# Minibinder interface with bacterial mannose-6-phosphate isomerase

Target, mannose-6-phosphate isomerase: MQRVVVANQARFAAEKMQKVPLFESGRFFCDLYCLAPGQSQRVHSHAESDKVYYVLSGRATIQVGGEVDEVDAGIAVLAPAGLAHGVDNRTAGPVTLLVFMAPRPEHG

Starting design, an 80-residue helical minibinder: MSLYERVKADVERYADQVPDEASPRDVANDVKVIAEEHGVDDERIYRELLEIALEGARRELIRMEARRRGEDPEAALAAQ

Structure prediction before any mutation:
Amino acid sequence: MQRVVVANQARFAAEKMQKVPLFESGRFFCDLYCLAPGQSQRVHSHAESDKVYYVLSGRATIQVGGEVDEVDAGIAVLAPAGLAHGVDNRTAGPVTLLVFMAPRPEHG
Amino acid sequence: MSLYERVKADVERYADQVPDEASPRDVANDVKVIAEEHGVDDERIYRELLEIALEGARRELIRMEARRRGEDPEAALAAQ
């Protein structure tokens, strides 16, 4: 079986958020997002893919469509295809999220 | 900072954070939205912003593919 201790994969950089690839197939990917204080993934959309944000540690500010909420560890949020979404770390500590997206986007 | 410099910086920030998750069509839509948020309605500026974002998409995809292979992402990018 493929397995990983997700907490041990976290890494951070001062210049921007970090993404650590964990699993993928031809159908989906699963990454760990690592946001130092003040870092974000800019609001964007995926026309044909759903994304799930699951907060593993810290408190993330998550936008989906017109809704913005503070999301504590242990909570998962769905960003459905076509809705604008993003994540921001407005706290003084690190934030990590497990992120799934399916289907994988076509990269051309 | 000029309007152009502000929107370019926002597009560059986007390009560093999204590209491995985006098709070229999604990138084009996001750049259009970013440009509209900054009040940019000039087609030449829009096309320049789009080229910046698509190049960022290409670079970040190379980095992420290298990471998935257990390789140094910056070395993989430099080899292009």

The site combined target strands, carrying K19, P21, E24, F29, D31, Y33, Q41, K51 and M101, with loops that included R42 to E48 and R104 to G108. Nothing was measured: all structures and effects on binding were computed predictions. Each round applied a set of binder mutations to the best design so far.

## The target loops and the rim of the site

Round 1 tried S23K/D26L/E60Y/R67E. Binder S23 grazed target P105 and E106, and D26 lay against target H46 while hydrogen bonding to the A47 backbone. E60 formed a salt bridge with target K16, and R67 rested on target P21 near R11. The set appeared highly detrimental to predicted binding, and no reliable pose emerged. Leucine cannot make the side-chain hydrogen bond of D26, which may have contributed.

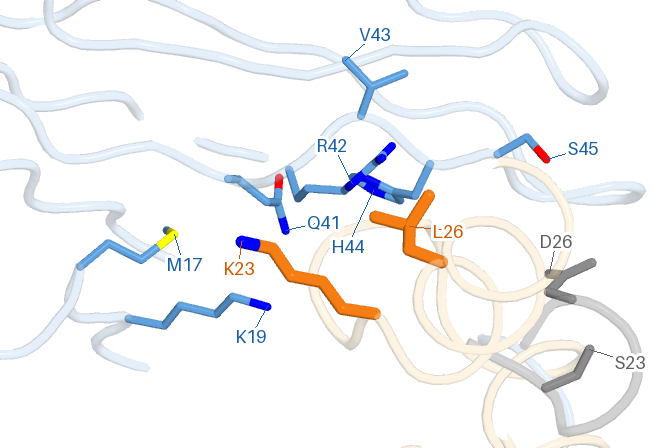
D26L and S23K overlaid on the earlier pose near target K19, H44 and S45, with old side chains gray, new ones orange and target residues blue. Only one of the repeated predictions is pictured each time, with dashes for its possible hydrogen bonds; the description keeps to bonds found in a majority of the models.

Round 2 tried R25Y/I34Y/E37W/R67Y. Binder R25 paired with target E48, I34 and E37 met target R42 through packing and a salt bridge, and R67 touched target P21. The predicted outcome was a strongly destabilized complex with no dependable structure. Trading charge pairs for bulky rings was a plausible cause.

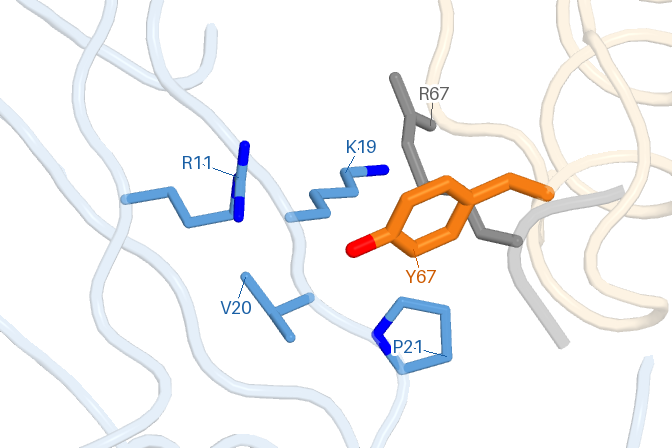
R67Y beside target R11, V20 and P21.

## Binder helix 1 and the target strands

Round 3 tried D10F/E21I/E60K/R67S. Binder E21 formed salt bridges with target K19 and K51, hydrogen bonded to Y33 and Q41, and lay against F29 and M101. Binder D10, E60 and R67 met target R42, K16 and P21, respectively. Predicted binding fell far below that of the starting design, and the binder could not be placed with confidence. Isoleucine at 21 probably left the target lysines short of an acidic partner.

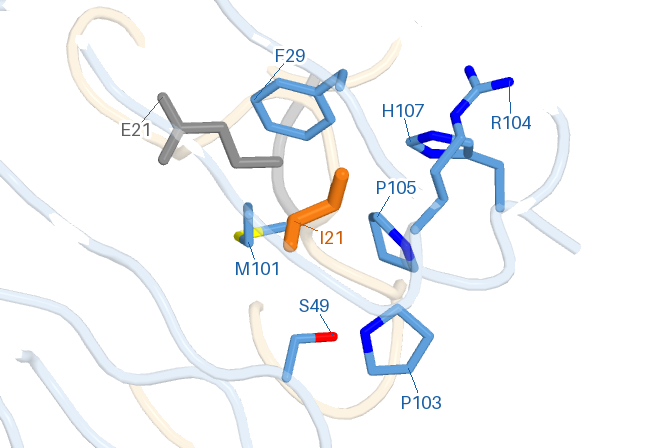
E21I overlaid on the earlier pose near target F29, M101 and H107.

Round 4 tried D10K/D16R/Q17Y/E60I. Binder D10 paired with target R42, while D16 and E60 contacted target K16. Binder Q17 lay along target Q41 and hydrogen bonded to the backbone of S40 and R42. The variant's modelled grip loosened greatly, leaving its position uncertain. The new positive charges may have repelled the basic target residues, and tyrosine was unlikely to reproduce glutamine's hydrogen bonds.

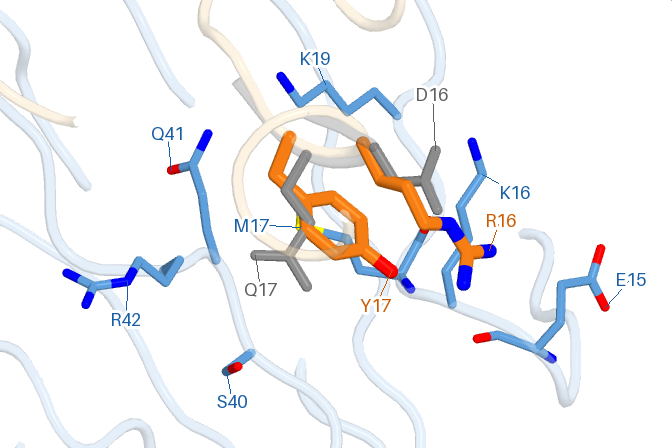
Q17Y and D16R overlaid on the earlier pose near target K16, S40, Q41 and R42.

Round 5 tried Q17D/D30Y/L61H/P73G. Binder Q17 bonded to the target backbone, D30 lay against target H44 and hydrogen bonded to S45, and L61 touched target H107. P73 had no lasting contact. The mutations appeared very harmful to predicted binding, with no trustworthy pose. Aspartate may have been too short at 17, and tyrosine too large at 30.

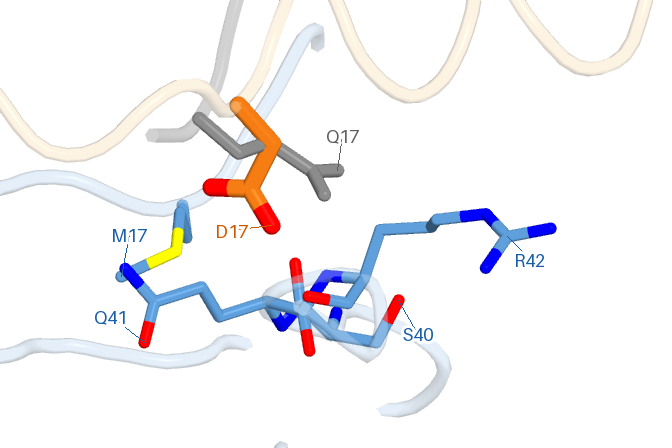
Q17D overlaid on the earlier pose near target S40, Q41 and R42.

Round 6 tried Q17W/E21N/S23K/R67V. Binder Q17 and E21 supplied the polar network around target K19 and Q41, S23 brushed target P105 and E106, and R67 sat on target P21. The complex was predicted to be severely destabilized, and its geometry was unresolved. Losing both the amide at 17 and the charge at 21 probably disrupted that network.

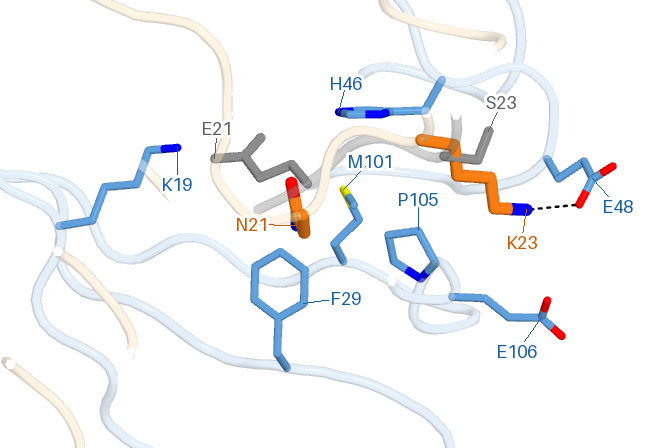
E21N and S23K with target K19, F29, H46 and P105.

Round 7 tried P19S/D20H/E37Q/R67Y. Binder P19 skimmed target H107, and D20 paired with target K19 while lying near the like-charged D31. Binder E37 paired with target R42, and R67 touched target P21. Predicted binding was about flat against the best design so far, so the starting design stayed.

S19 now hydrogen bonded to target K19, and Q37 to target R42. H20 lay against target F29 and bonded to D31, while Y67 covered target R11, V20 and P21. These contacts may have offset the lost salt bridges. The result also suggested that R67Y alone did not explain round 2.

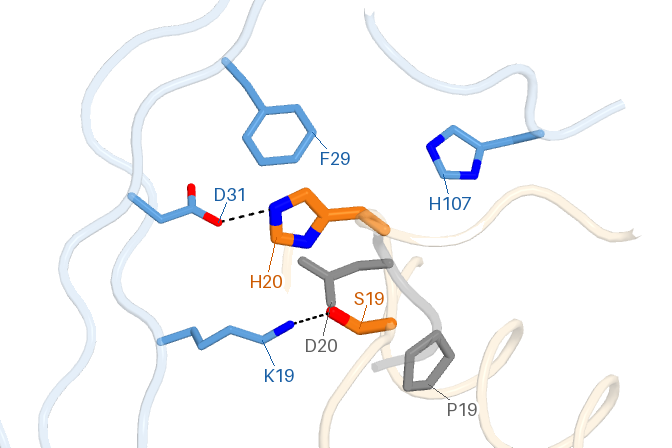
D20H and P19S with target K19, F29, D31 and H107.

## Around target H107 and R42

Round 8 tried A22L/P24V/L61F/R63W. Target H107 hydrogen bonded to the backbone of binder A22 and nestled against binder P24 and L61. Binder R63 sat near target K16. The variant's predicted grip loosened sharply, and no convincing pose remained. Larger side chains may have crowded the histidine, or losing proline may have reshaped the start of binder helix 2.

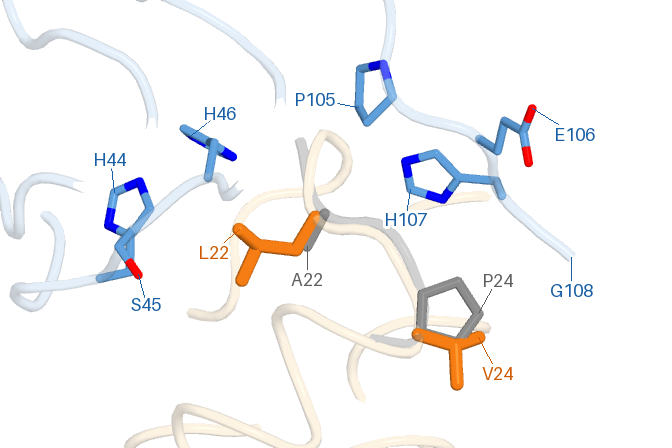
A22L and P24V with target H46, P105, H107 and G108.

Round 9 tried D10W/E21Y/S23R/R67W. Binder D10 paired with target R42, and E21 with target K19 and K51. S23 lay near target P105, and R67 on target P21. The set appeared strongly detrimental to computed binding, with no settled placement. As in rounds 3 and 6, removing the charge at 21 was a likely contributor.

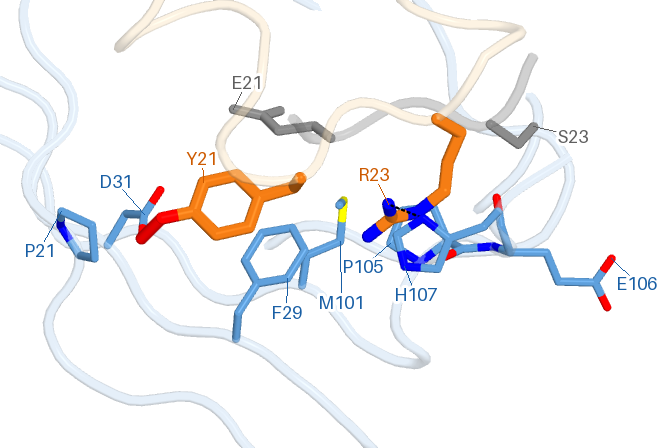
E21Y and S23R with target F29, D31, M101 and E106.

Round 10 tried D10E/R13E/L61H/M64E. Binder D10 and R13 both met target R42, and R13 also hydrogen bonded to target S40. L61 touched target H107, and M64 touched target P21. The modelled outcome was a far less stable complex whose contacts could not be assigned. Glutamate at 64 may have suited the nonpolar proline ring poorly.

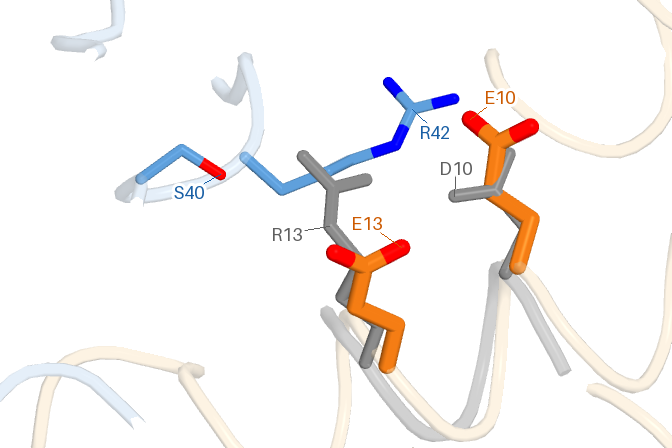
R13E and D10E overlaid on the earlier pose near target S40 and R42.

## Binder helix 2 and its surroundings

Round 11 tried R13V/D30N/K32R/D41T. Binder R13 bonded to target S40 and lay against the like-charged R42, while binder D30 contacted target H44 and S45. K32 and D41 had no persistent target contact. Predicted binding went up, and this variant became the best design so far.

V13 only grazed target R42. N30 still touched target H44 and bonded to the S45 backbone, though no longer to its side chain, and R32 and T41 stayed out of contact. Elsewhere, binder D16 gained a salt bridge with target K16, and E21 gained hydrogen bonds to target H44 and H46. Relief of repulsion between the arginines was a plausible reason, but no mutation was tested alone.

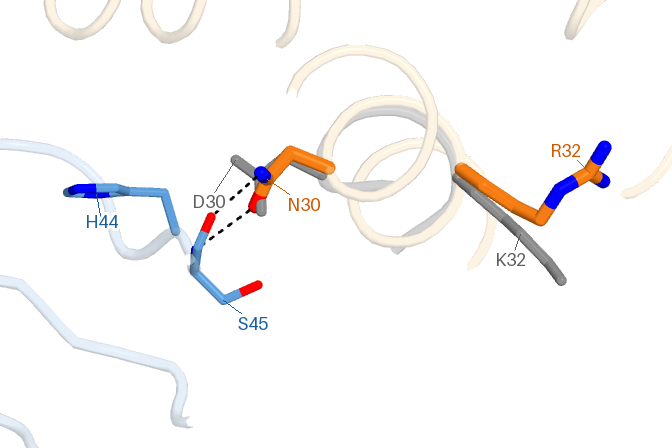
D30N and K32R with target H44 and S45.

Round 12 added D16E/P19Y/D26S/R68Y to that design. Binder D16 paired with target K16, P19 brushed target H107, and D26 contacted target H46 and A47. Binder R68 rested on target P21 and formed salt bridges with E24 and D31. The variant's predicted grip loosened, and it was dropped.

E16 and Y19 made the same contacts as their predecessors. S26 kept the bond to the target A47 backbone but left H46, and Y68 kept target P21 but lost the salt bridges. Those losses probably accounted for the decline.

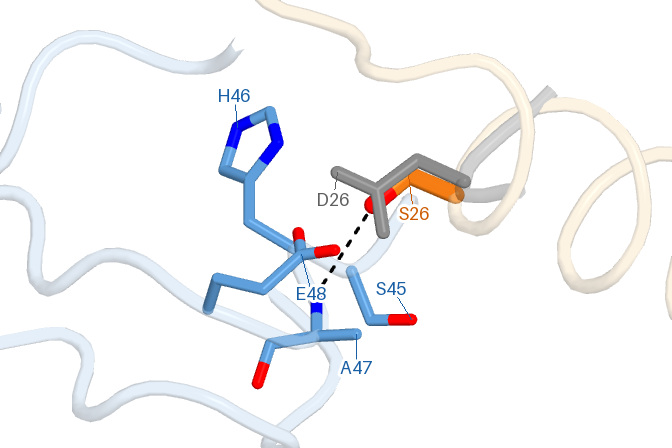
D26S with target S45, H46, A47 and E48.

Round 13 tried N29R/N30E/I34L/A35L. Binder N30 met target H44 and the S45 backbone, and I34 lay against target R42. N29 and A35 had no regular partner. The set appeared very damaging to predicted binding and gave no reliable structure. Since both aspartate and asparagine had fitted at 30, glutamate's extra length was a likelier problem than its charge.

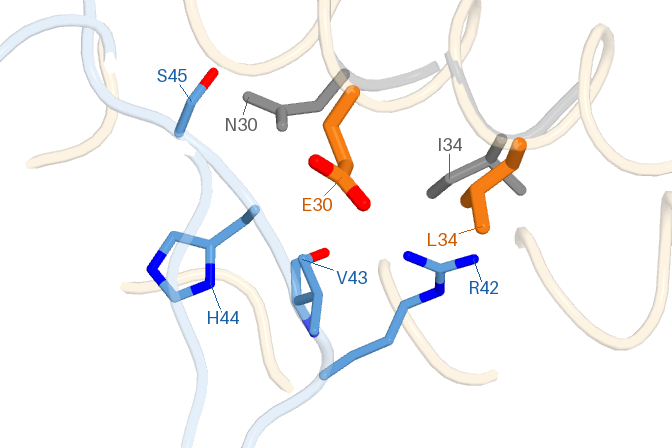
N30E and I34L overlaid on the earlier pose near target R42, H44 and S45.

## Binder helix 3 and neighbouring contacts

Round 14 tried D16W/N30Y/R67F/R68Y. Binder D16 paired with target K16, N30 met target H44 and S45, and R68 bridged target E24 and D31. R67 had no stable contact in this design. The complex was predicted to be greatly destabilized, with no dependable pose. Aromatic rings could not replace the salt bridges, and tyrosine may again have been too bulky at 30.

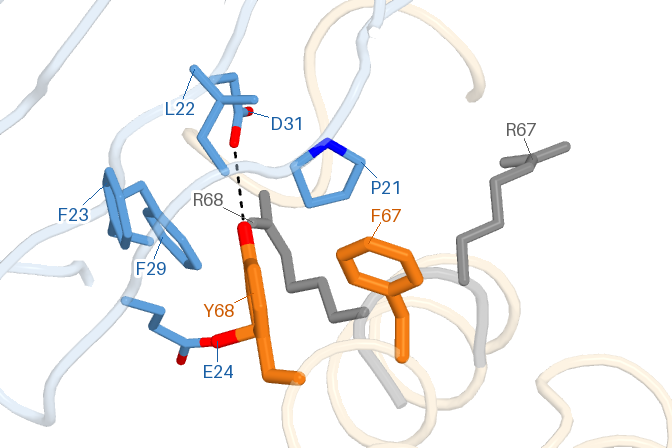
R68Y and R67F with target P21, E24, F29 and D31.

Round 15 tried P19G/N29D/E51A/L61N. Binder L61 lay against target H107, which P19 touched only lightly, while N29 and E51 had no consistent contact. Predicted binding rose far above that of the best design so far, and these mutations were carried forward.

N61 stayed against target H107 and added a hydrogen bond to it. G19 grazed the same histidine, D29 grazed target A47, and A51 made no lasting contact. Binder Q17 regained a backbone bond to target Q41, although D10 lost its salt bridge with target R42 and E21 its bond to target H44. An amide partner for the histidine may have helped, as may glycine's flexibility, but the contacts did not fully explain so large a gain.

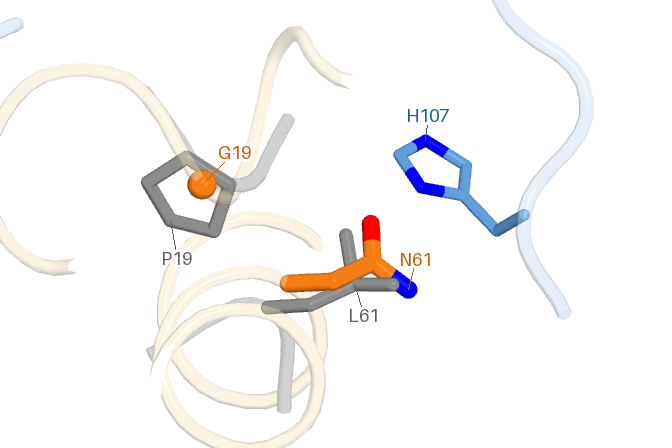
L61N and P19G with target H107.

Round 16 tried G19N/A22E/E60N/R68L. Binder G19 and A22 lightly touched the target loop around H107, and E60 now only brushed target K16. Binder R68 lay across target P21, E24 and F29 and paired with E24 and D31. The variant's modelled grip loosened greatly, and it was not kept.

L68 still touched target P21 and E24 but made no salt bridges. E22 met target H46 and H107, while N19 and N60 made only glancing contacts. Binder Q17 lost its backbone bond to target Q41, and V18 left target Q41 and H44. As in round 12, losing the charge at 68 probably mattered, here perhaps compounded by a shift of helix 1.

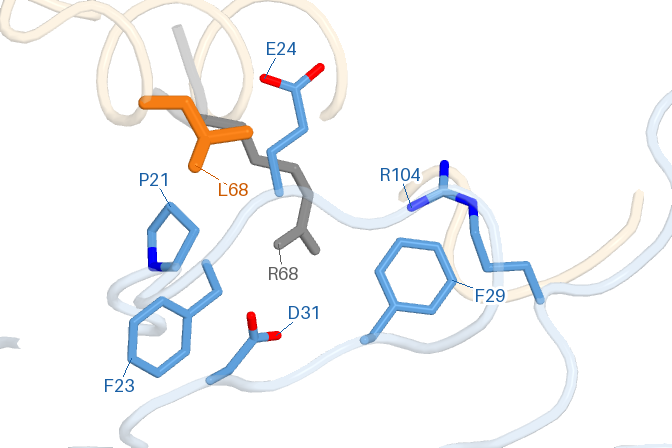
R68L with target P21, E24, F29 and D31.

## The whole interface

The best design overall came from round 15 and was predicted to bind far better than the start, with a confidently modelled interface. It combined R13V/D30N/K32R/D41T with P19G/N29D/E51A/L61N.

Final design: MSLYERVKADVEVYADQVGDEASPRDVADNVRVIAEEHGVTDERIYRELLAIALEGARRENIRMEARRRGEDPEAALAAQ

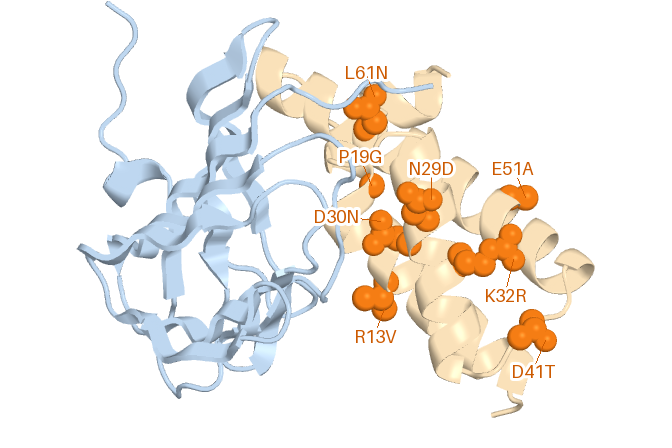
The final complex, with the target pale blue, the binder pale orange and side chains that differ from the start as orange spheres.

The predictions favored a polar, charge-matched binder, although each position's role was inferred from grouped mutations. At the centre, they favored glutamate at 21 for target K19 and K51, and glutamine at 17 for the target backbone at S40 and R42. On helix 2, they favored aspartate at 26 and a short polar residue such as asparagine at 30, facing target H44 to A47. On helix 3, they favored arginine at 68 for target E24 and D31.

Predicted gains came with a small neutral residue at 13, beside target R42, and an amide at 61, beside target H107. Binder positions 20, 37 and 67 tolerated the substitutions of round 7. The predictions argued against removing the charge at 21 or 68, replacing Q17, lengthening the side chain at 30, or swapping several polar contacts for bulky hydrophobic groups at once.